Substitutions in an antibody Fv modelled against a BolA family transcriptional regulator

The starting design was an antibody Fv that sat across two surfaces of its target, a BolA family transcriptional regulator, with the heavy chain mainly against a helix and the light chain mainly across a set of strands. All structures here were predicted, and the outcomes came from scoring those models rather than from measurement.

Target sequence: MSKTGEKRQGDPGADPGAELRRRLEAALRPCRLEVLDEGHLHLGHAAAGRGHYRVRIVAEAFRGLPPLERHRRVYAAAGDLLPGRIHALAVEARSPEEA

Starting design: VH: QVQLVQSGAEVKKPGSSVKVSCKASGGSFDDYKIHWVRQAPGQGLEWMGEIFAGLGITDYNQRFKGRVTITADESTSTAYMELSSLRSEDTAVYYCARAGVDSNDNIFGIWGQGTLVTVSS VL: DIVMTQTPLSLSVTPGQPASISCRSSQSLLDSFGFSKLHWYLQKPGQSPQLLIYEVSKRASGVPDRFSGSGSGTDFTLKISRVEAEDVGVYYCMQTLISPYTFGQGTKLEIK

Modelled complex:
Amino acid sequence: MSKTGEKRQGDPGADPGAELRRRLEAALRPCRLEVLDEGHLHLGHAAAGRGHYRVRIVAEAFRGLPPLERHRRVYAAAGDLLPGRIHALAVEARSPEEA
Amino acid sequence: QVQLVQSGAEVKKPGSSVKVSCKASGGSFDDYKIHWVRQAPGQGLEWMGEIFAGLGITDYNQRFKGRVTITADESTSTAYMELSSLRSEDTAVYYCARAGVDSNDNIFGIWGQGTLVTVSS
Amino acid sequence: DIVMTQTPLSLSVTPGQPASISCRSSQSLLDSFGFSKLHWYLQKPGQSPQLLIYEVSKRASGVPDRFSGSGSGTDFTLKISRVEAEDVGVYYCMQTLISPYTFGQGTKLEIK
């Protein structure tokens, strides 16, 4: 029985922004999506500079929804990225007729 | 229809804390962010931070370096801003604000009447 | 932080005459979707601020059409086509592109 050297698993969490984008695309199928790393704007506290993201998103799924429900859908799509790999998430959500 | 009513003026000593309340009427408190903005005498407006009560999420202007704490009580439709380690330069009118009917969370269509906090010996 | 600079800091206007207030940002306020995150508020004497214009040019509910906004990128203008006595107060621009949200230093409008 030879042992095999296990290939080091990749680090799928190396870019939380890319993973957030993938999840939002899958869950909300947006017409337009921007995931912005704002970490550089928050240098100066315990979570200094990391895990601060802004999502600007246009999706049909937001039609007729109040702000709280739009935010909830974005947070649901982000899932376990919050609070572990994303410390803070700002959301700007529009329906297509509002864009 | 929606109104924001703030607590009354306060006089505080340096080194103490103040907690200003902002009570929303007209329902939907949980659906919207409450922002806090201050204005020192004869000066401009300064954004302090926000809370989204329905999500339990806050964001702060780092200029205050952890001296500000924003909370909400959903059962009373009331937001609070607490500023600790007060200094004389914290003398200001403190406003709460919320989005109006245009539904953009960061456009302040509705403002409280303001609360004067005076910090003096 | 995005710095917002207003000019002039004060102006006196004869009633019925136009007024123009400039607001310049230290970086572009245009997001990748084409929305400009620039808003205007008026604070009348002894009152809380009130929203006038949002997203550069959209008038808030109840705001007279003599108020208009224009601009793009880093350079924005609020115009009052015919100043009335009720327009007295301090005008502030504000950006909401990047936290912390920041205001211009204000432009005081007086009637002469």

Binder residues carry the prefix H: or L: for the heavy or light chain, and residues without a prefix belong to the target. Numbering runs sequentially along each chain and follows no antibody scheme.

On the helix, H:F52 and H:L55 lay against target L68 and H71, with H:D31 also at L68, H:Y32 at P67 and H:I57 at Y75. H:D105 hydrogen-bonded to H71. On the strands, CDR-L1 placed L:S32 and L:F33 beside target R32 to E34, and L:F35 against R94 and A99. Salt bridges joined L:K37 to E92 and L:E55 to R94.

The first mutant, L:F33I, was far superior to the starting design by the score. The phenylalanine had spread over target R32, L33, E34, R56, I57 and V58. Isoleucine gave up I57 and V58 but kept the rest, including a backbone hydrogen bond to R32. Its neighbour L:S32 settled against E34 and gained a backbone hydrogen bond to it, although L:D31 also came near that residue's like charge. A compact, beta-branched side chain may have let the loop lie closer along the strand. This mutant became the running best.

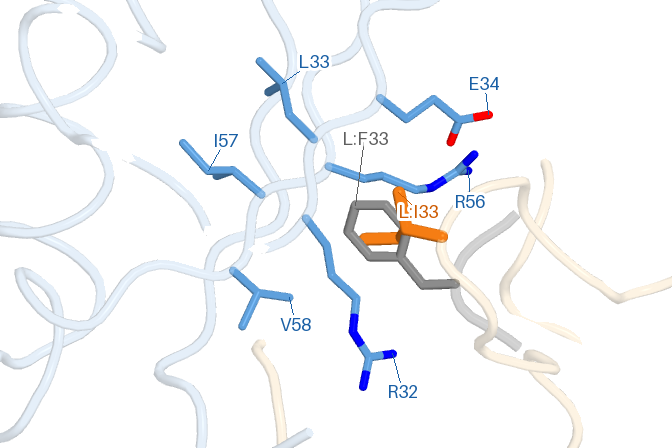
L:F33I is shown with target R32, L33, E34, R56, I57 and V58, with the old side chain in gray, the new one in orange and the target's residues in blue. These views use one predicted model apiece and draw its polar contacts as dashes; the text counts only contacts that most of the models share.

With L:D31K, the modelled interaction became much weaker. The aspartate in CDR-L1 had formed a salt bridge with target R56, despite lying near the acidic E34 and E92. Lysine still touched R56 but could not pair with its charge, and the side-by-side contacts of L:S32 with E34 and L:I33 with L33 were lost. The salt bridge was probably worth more than relief from the nearby acids, and the aspartate stayed.

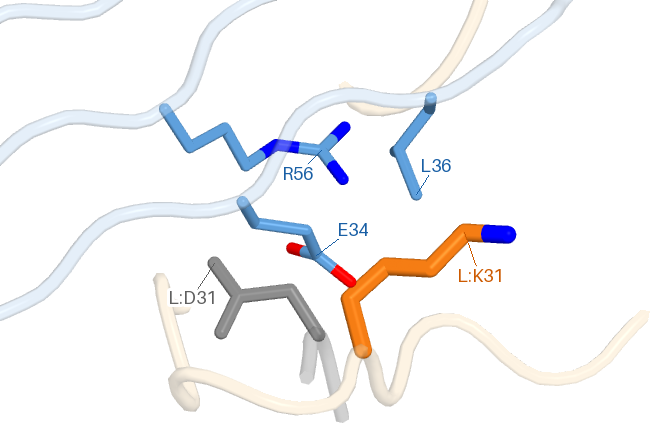
L:D31K is shown beside target E34, L36 and R56.

The calculation strongly disfavored H:D30R + H:F52N + H:L55I. In CDR-H2, asparagine at H:52 kept target L68 but lost P67 and H71, while isoleucine at H:55 left L68 and H71 for R72 and Y75. The new arginine made a backbone hydrogen bond to R72 at the price of bringing positive charges together, and H:D31 traded its L68 contact for a salt bridge to R72. CDR-L1 also lost some of its hold on E34. Poorer nonpolar cover around L68 and H71 is a plausible cause, though no single substitution can be blamed. None was kept.

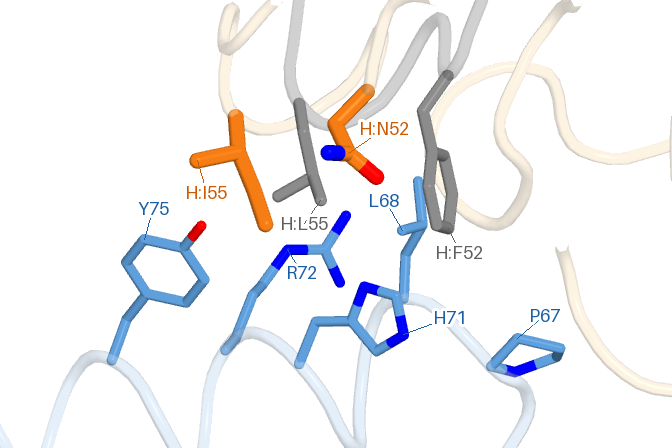
H:L55I and H:F52N are shown with target P67, L68, H71, R72 and Y75.

L:I98Q made the modelled interaction stronger. In the running best, this CDR-L3 isoleucine had no consistent partner, whereas glutamine rested against target L41. A longer, flexible side chain might reach the leucine while leaving a polar tip in water. Isoleucine had touched L41 in the starting design, however, so that contact is at most a partial explanation. The substitution was carried forward.

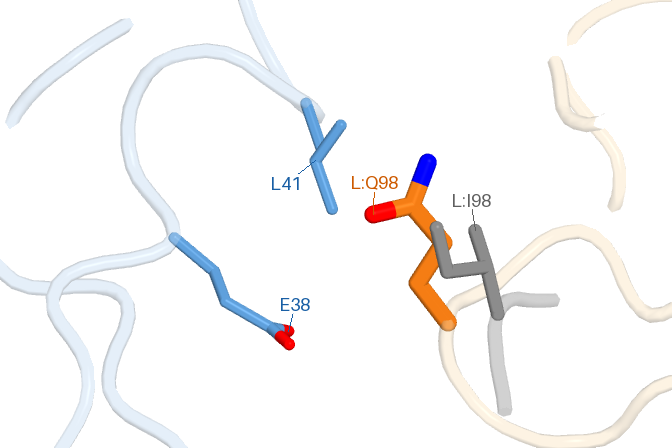
L:I98Q is shown near target E38 and L41.

H:N104Q left the score essentially unchanged. The CDR-H3 asparagine had only grazed target R94, and glutamine, longer by a methylene, made fuller contact with it. The added contact brought no evident predicted benefit, so the running best kept its asparagine.

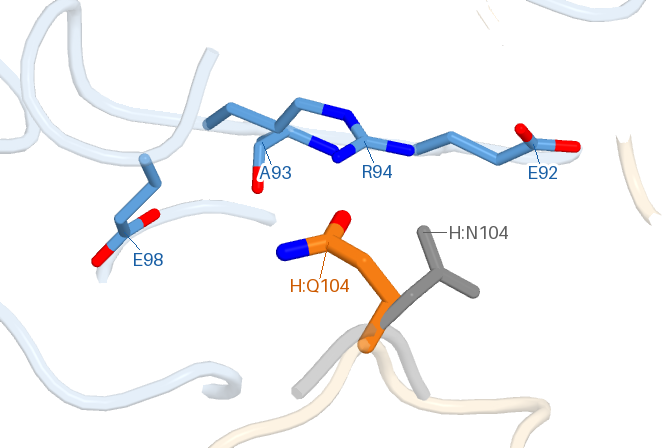
H:N104Q is shown with target E92, A93, R94 and E98.

H:D105N + L:S32N + L:I33R was far inferior by the score. The mutant could not be placed reliably on the target, so its contacts could not be read. The original residues had hydrogen-bonded to target H71, E34 and R32, respectively. An arginine at L:33 would face the positive R32 and R56, which suggests repulsion, but the other substitutions may have contributed. The running best was retained.

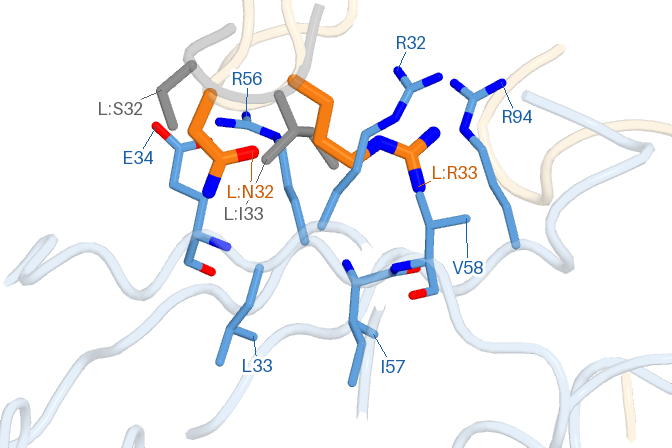
L:I33R and L:S32N are shown laid onto the earlier design's pose, with target R32, L33, E34, R56, I57, V58 and R94.

The calculation rated H:F52M about level with the running best. Methionine covered target P67, L68 and H71 just as phenylalanine had. This suggests that the helix patch could accept a flexible nonpolar side chain and had no particular need for an aromatic ring. The substitution was not adopted.

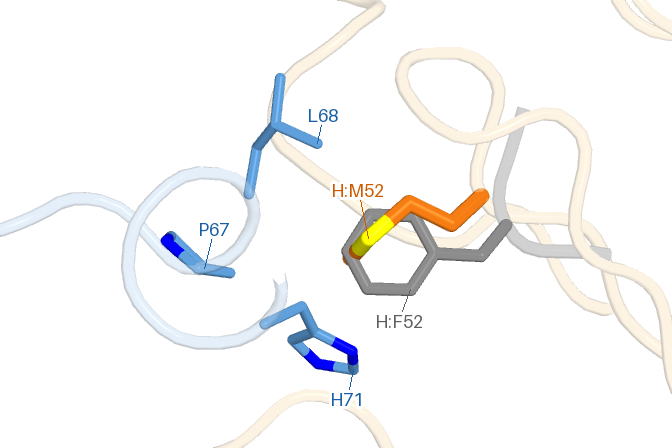
H:F52M is shown against target P67, L68 and H71.

H:D30S + H:F52L + L:S32G was favored by the calculation. Serine at H:30 skimmed target L68 much as aspartate had. Leucine at H:52 released P67 but held L68 and H71, and nearby H:L55 now reached R72 as well. Glycine at L:32 gave up the serine's side-chain interactions with E34 while preserving the backbone hydrogen bond, and L:F35 lost contact with V58. Smaller side chains may have helped the loops settle, but the contacts do not clearly explain the gain or assign it to one substitution. All three entered the running best.

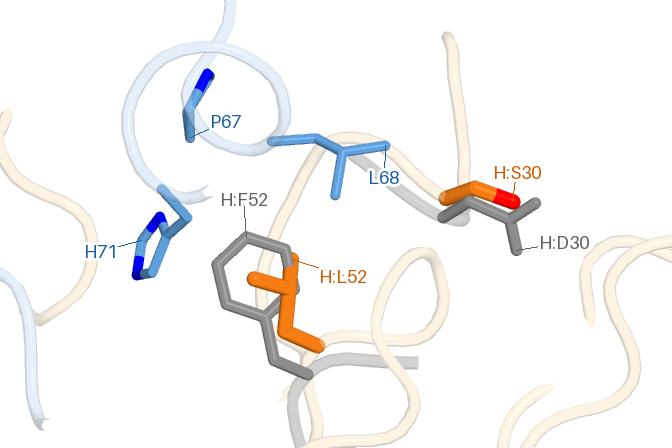
H:F52L and H:D30S are shown with target P67, L68 and H71.

H:I57K + H:N106K + L:F35Q greatly weakened the modelled interaction. Lysine at H:57 stayed against target Y75. Lysine at H:106 turned a glancing contact with E92 into a salt bridge, but lay near the positive R54. Glutamine at L:35 exchanged the ring's contacts with R32, R94 and A99 for a hydrogen bond to R94. Elsewhere, H:S103 gained hydrogen bonds to R70 and E98, while H:L55 lost R72 and L:I33 lost E34. The new polar interactions apparently did not repay the lost packing, although the individual effects could not be separated. The mutant was set aside.

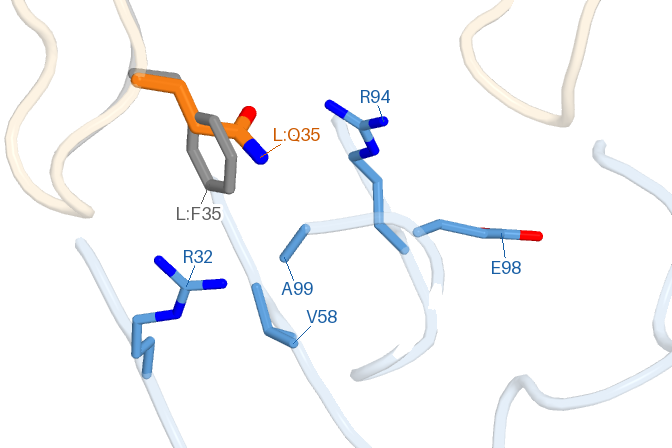
L:F35Q is shown with target R32, V58, R94, E98 and A99.

H:S28G made no appreciable difference to the score. Neither serine nor glycine at this CDR-H1 position held a lasting contact with the target, which fits a site outside the interface. Serine remained.

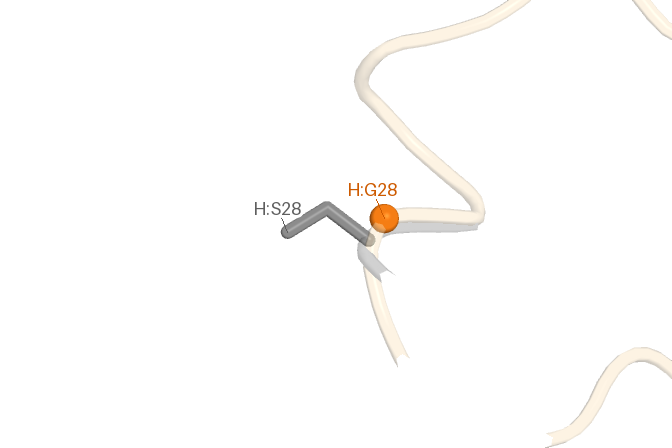
H:S28G is shown with no target residue close enough to be drawn.

After L:S36T, the modelled interaction was about as strong as before. Although this CDR-L1 position lay between the contacting residues L:F35 and L:K37, neither serine nor threonine engaged the target steadily. The extra methyl group seemingly had nothing to meet, and it was not carried forward.

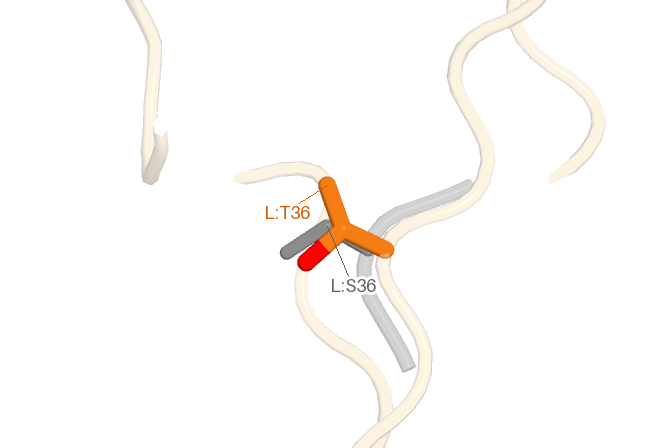
L:S36T is shown without target residues, as none lies close enough.

H:D31F + H:G54V + L:I33D was heavily disfavored by the calculation. The prediction gave no dependable arrangement of the complex. In the running best, H:D31 had lain against target P66 and L68 and shared a main-chain hydrogen bond with L68, while H:G54 brushed L68 and R72. Larger residues could have crowded that close approach, and aspartate at L:33 would have put a negative charge beside E34 where isoleucine had fitted. Any of these could have been responsible, and none was kept.

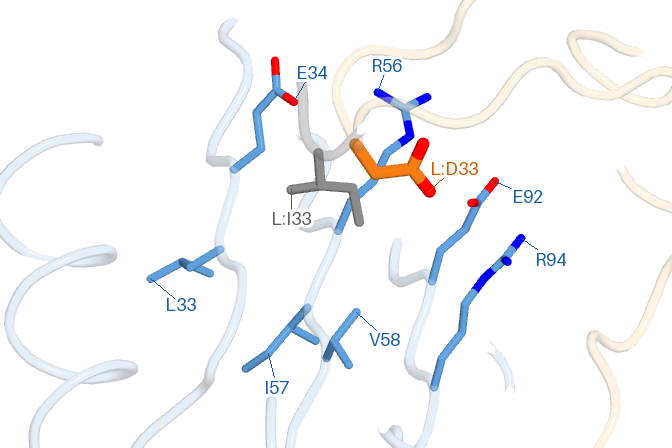
L:I33D is shown with target L33, E34, R56, I57, V58, E92 and R94.

By the score, H:L52Y was inferior to the running best. Tyrosine preserved the contacts with target L68 and H71 and added a hydrogen bond to the L68 backbone, but H:D31 lost P66 and H:L55 lost R72. Since phenylalanine and methionine had been interchangeable earlier, a ring alone seems an incomplete explanation. Accommodating the longer, hydroxyl-tipped side chain may have shifted its neighbours. Leucine stayed.

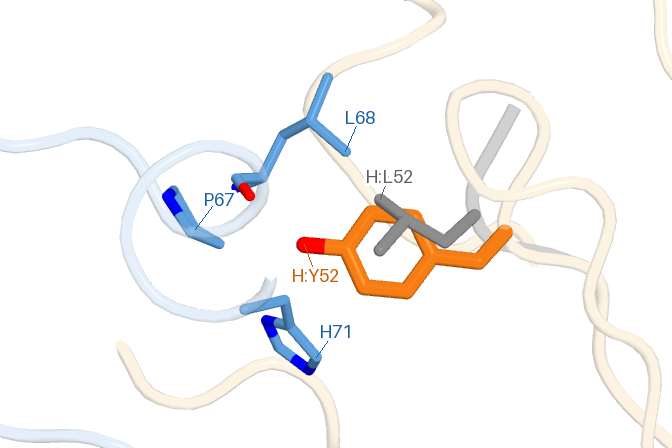
H:L52Y is shown against target P67, L68 and H71.

H:D105N, now made alone, weakened the modelled interaction. By this stage the CDR-H3 aspartate made only marginal contact with target P67, H71 and V91. Asparagine sat more fully against P67, and H:S103 gained a hydrogen bond to E98, so the contacts do not account for the decline. The negative charge may have helped at longer range on this arginine-rich target. Aspartate was retained.

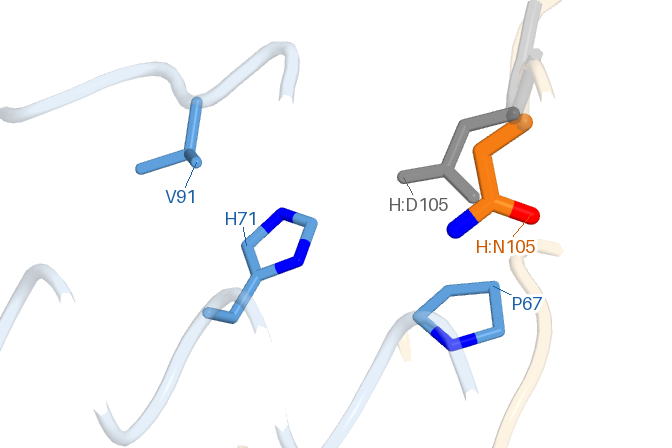
H:D105N is shown near target P67, H71 and V91.

H:S30Y + H:Y32V + H:G54M proved greatly inferior by the score. Tyrosine at H:30 found no stable partner, and valine at H:32 lost the contact that the ring had made with target P67. Methionine at H:54 reached L68 and H71, but H:L52 lost L68, and H:D31 lost both P66 and its main-chain hydrogen bond to L68. H:L55 picked up Y75, and H:K33 came near the like-charged R54. Together, the substitutions seem to have displaced the heavy chain from its seat on the helix. The running best stood.

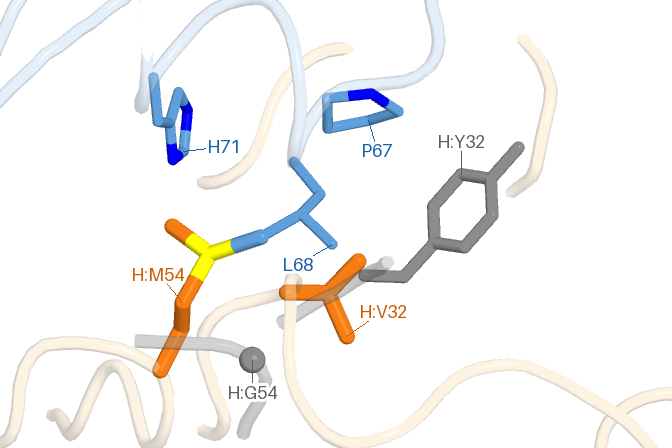
H:G54M and H:Y32V are shown with target P67, L68 and H71.

With H:D105L + L:I33F + L:Q98I, the modelled interaction grew far weaker. Leucine at H:105 made no sustained contact. The restored phenylalanine added target V58 to the contacts at L:33, the restored isoleucine still touched L41, and L:Y101 gained a hydrogen bond to R54. However, L:D31 lost its salt bridge to R56, and H:D31 lost P66 and its main-chain bond to L68. The result agreed with the earlier single substitutions at all three positions, though their shares here are unknown. The mutant was discarded.

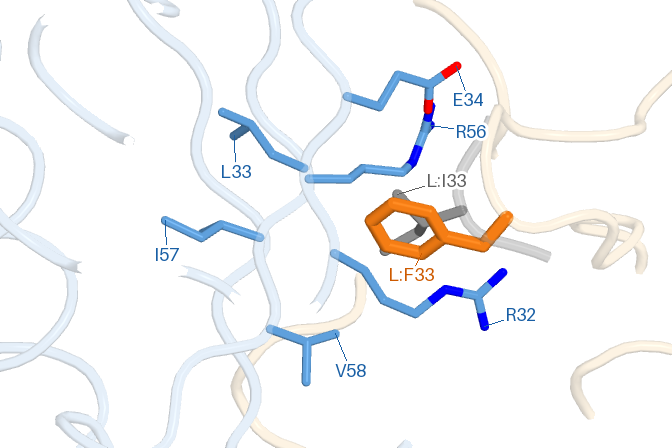
L:I33F is shown with target R32, L33, E34, R56, I57 and V58.

The best design overall therefore carried H:D30S + H:F52L + L:S32G + L:F33I + L:I98Q. It was far superior to the start by the score, and its interface was predicted with confidence.

Final design: VH: QVQLVQSGAEVKKPGSSVKVSCKASGGSFSDYKIHWVRQAPGQGLEWMGEILAGLGITDYNQRFKGRVTITADESTSTAYMELSSLRSEDTAVYYCARAGVDSNDNIFGIWGQGTLVTVSS VL: DIVMTQTPLSLSVTPGQPASISCRSSQSLLDGIGFSKLHWYLQKPGQSPQLLIYEVSKRASGVPDRFSGSGSGTDFTLKISRVEAEDVGVYYCMQTLQSPYTFGQGTKLEIK

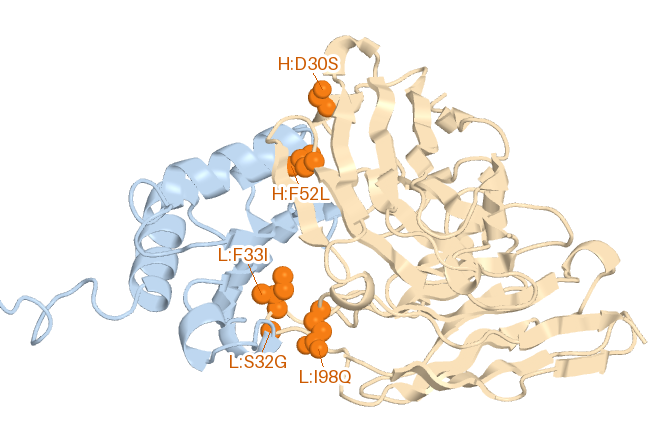
The whole final complex is shown with the target in pale blue, the binder in pale orange and the side chains that differ from the start as orange spheres.

On the target's strands, the predictions favored a closely fitted CDR-L1 with backbone hydrogen bonds to R32 and E34. The clearest preferences were isoleucine over phenylalanine at L:33 and aspartate over lysine at L:31, facing R56. In CDR-L3, glutamine was preferred at L:98 beside L41. The best design also had glycine at L:32 and an aromatic L:F35 against R94, neither tested alone, along with the unaltered salt bridges from L:K37 and L:E55.

On the helix, the predictions favored nonpolar side chains such as leucine at H:52 and H:55 over L68 and H71, with H:D31 bonded to the L68 main chain, H:Y32 against P67 and an acid kept at H:105. They disfavored tyrosine at H:52 and, on the less certain evidence of combined substitutions, charge at L:33, a polar replacement at L:35 and bulk at H:54. On both surfaces, they argued against adding a hydrogen bond or salt bridge at the cost of the packing and backbone contacts already in place.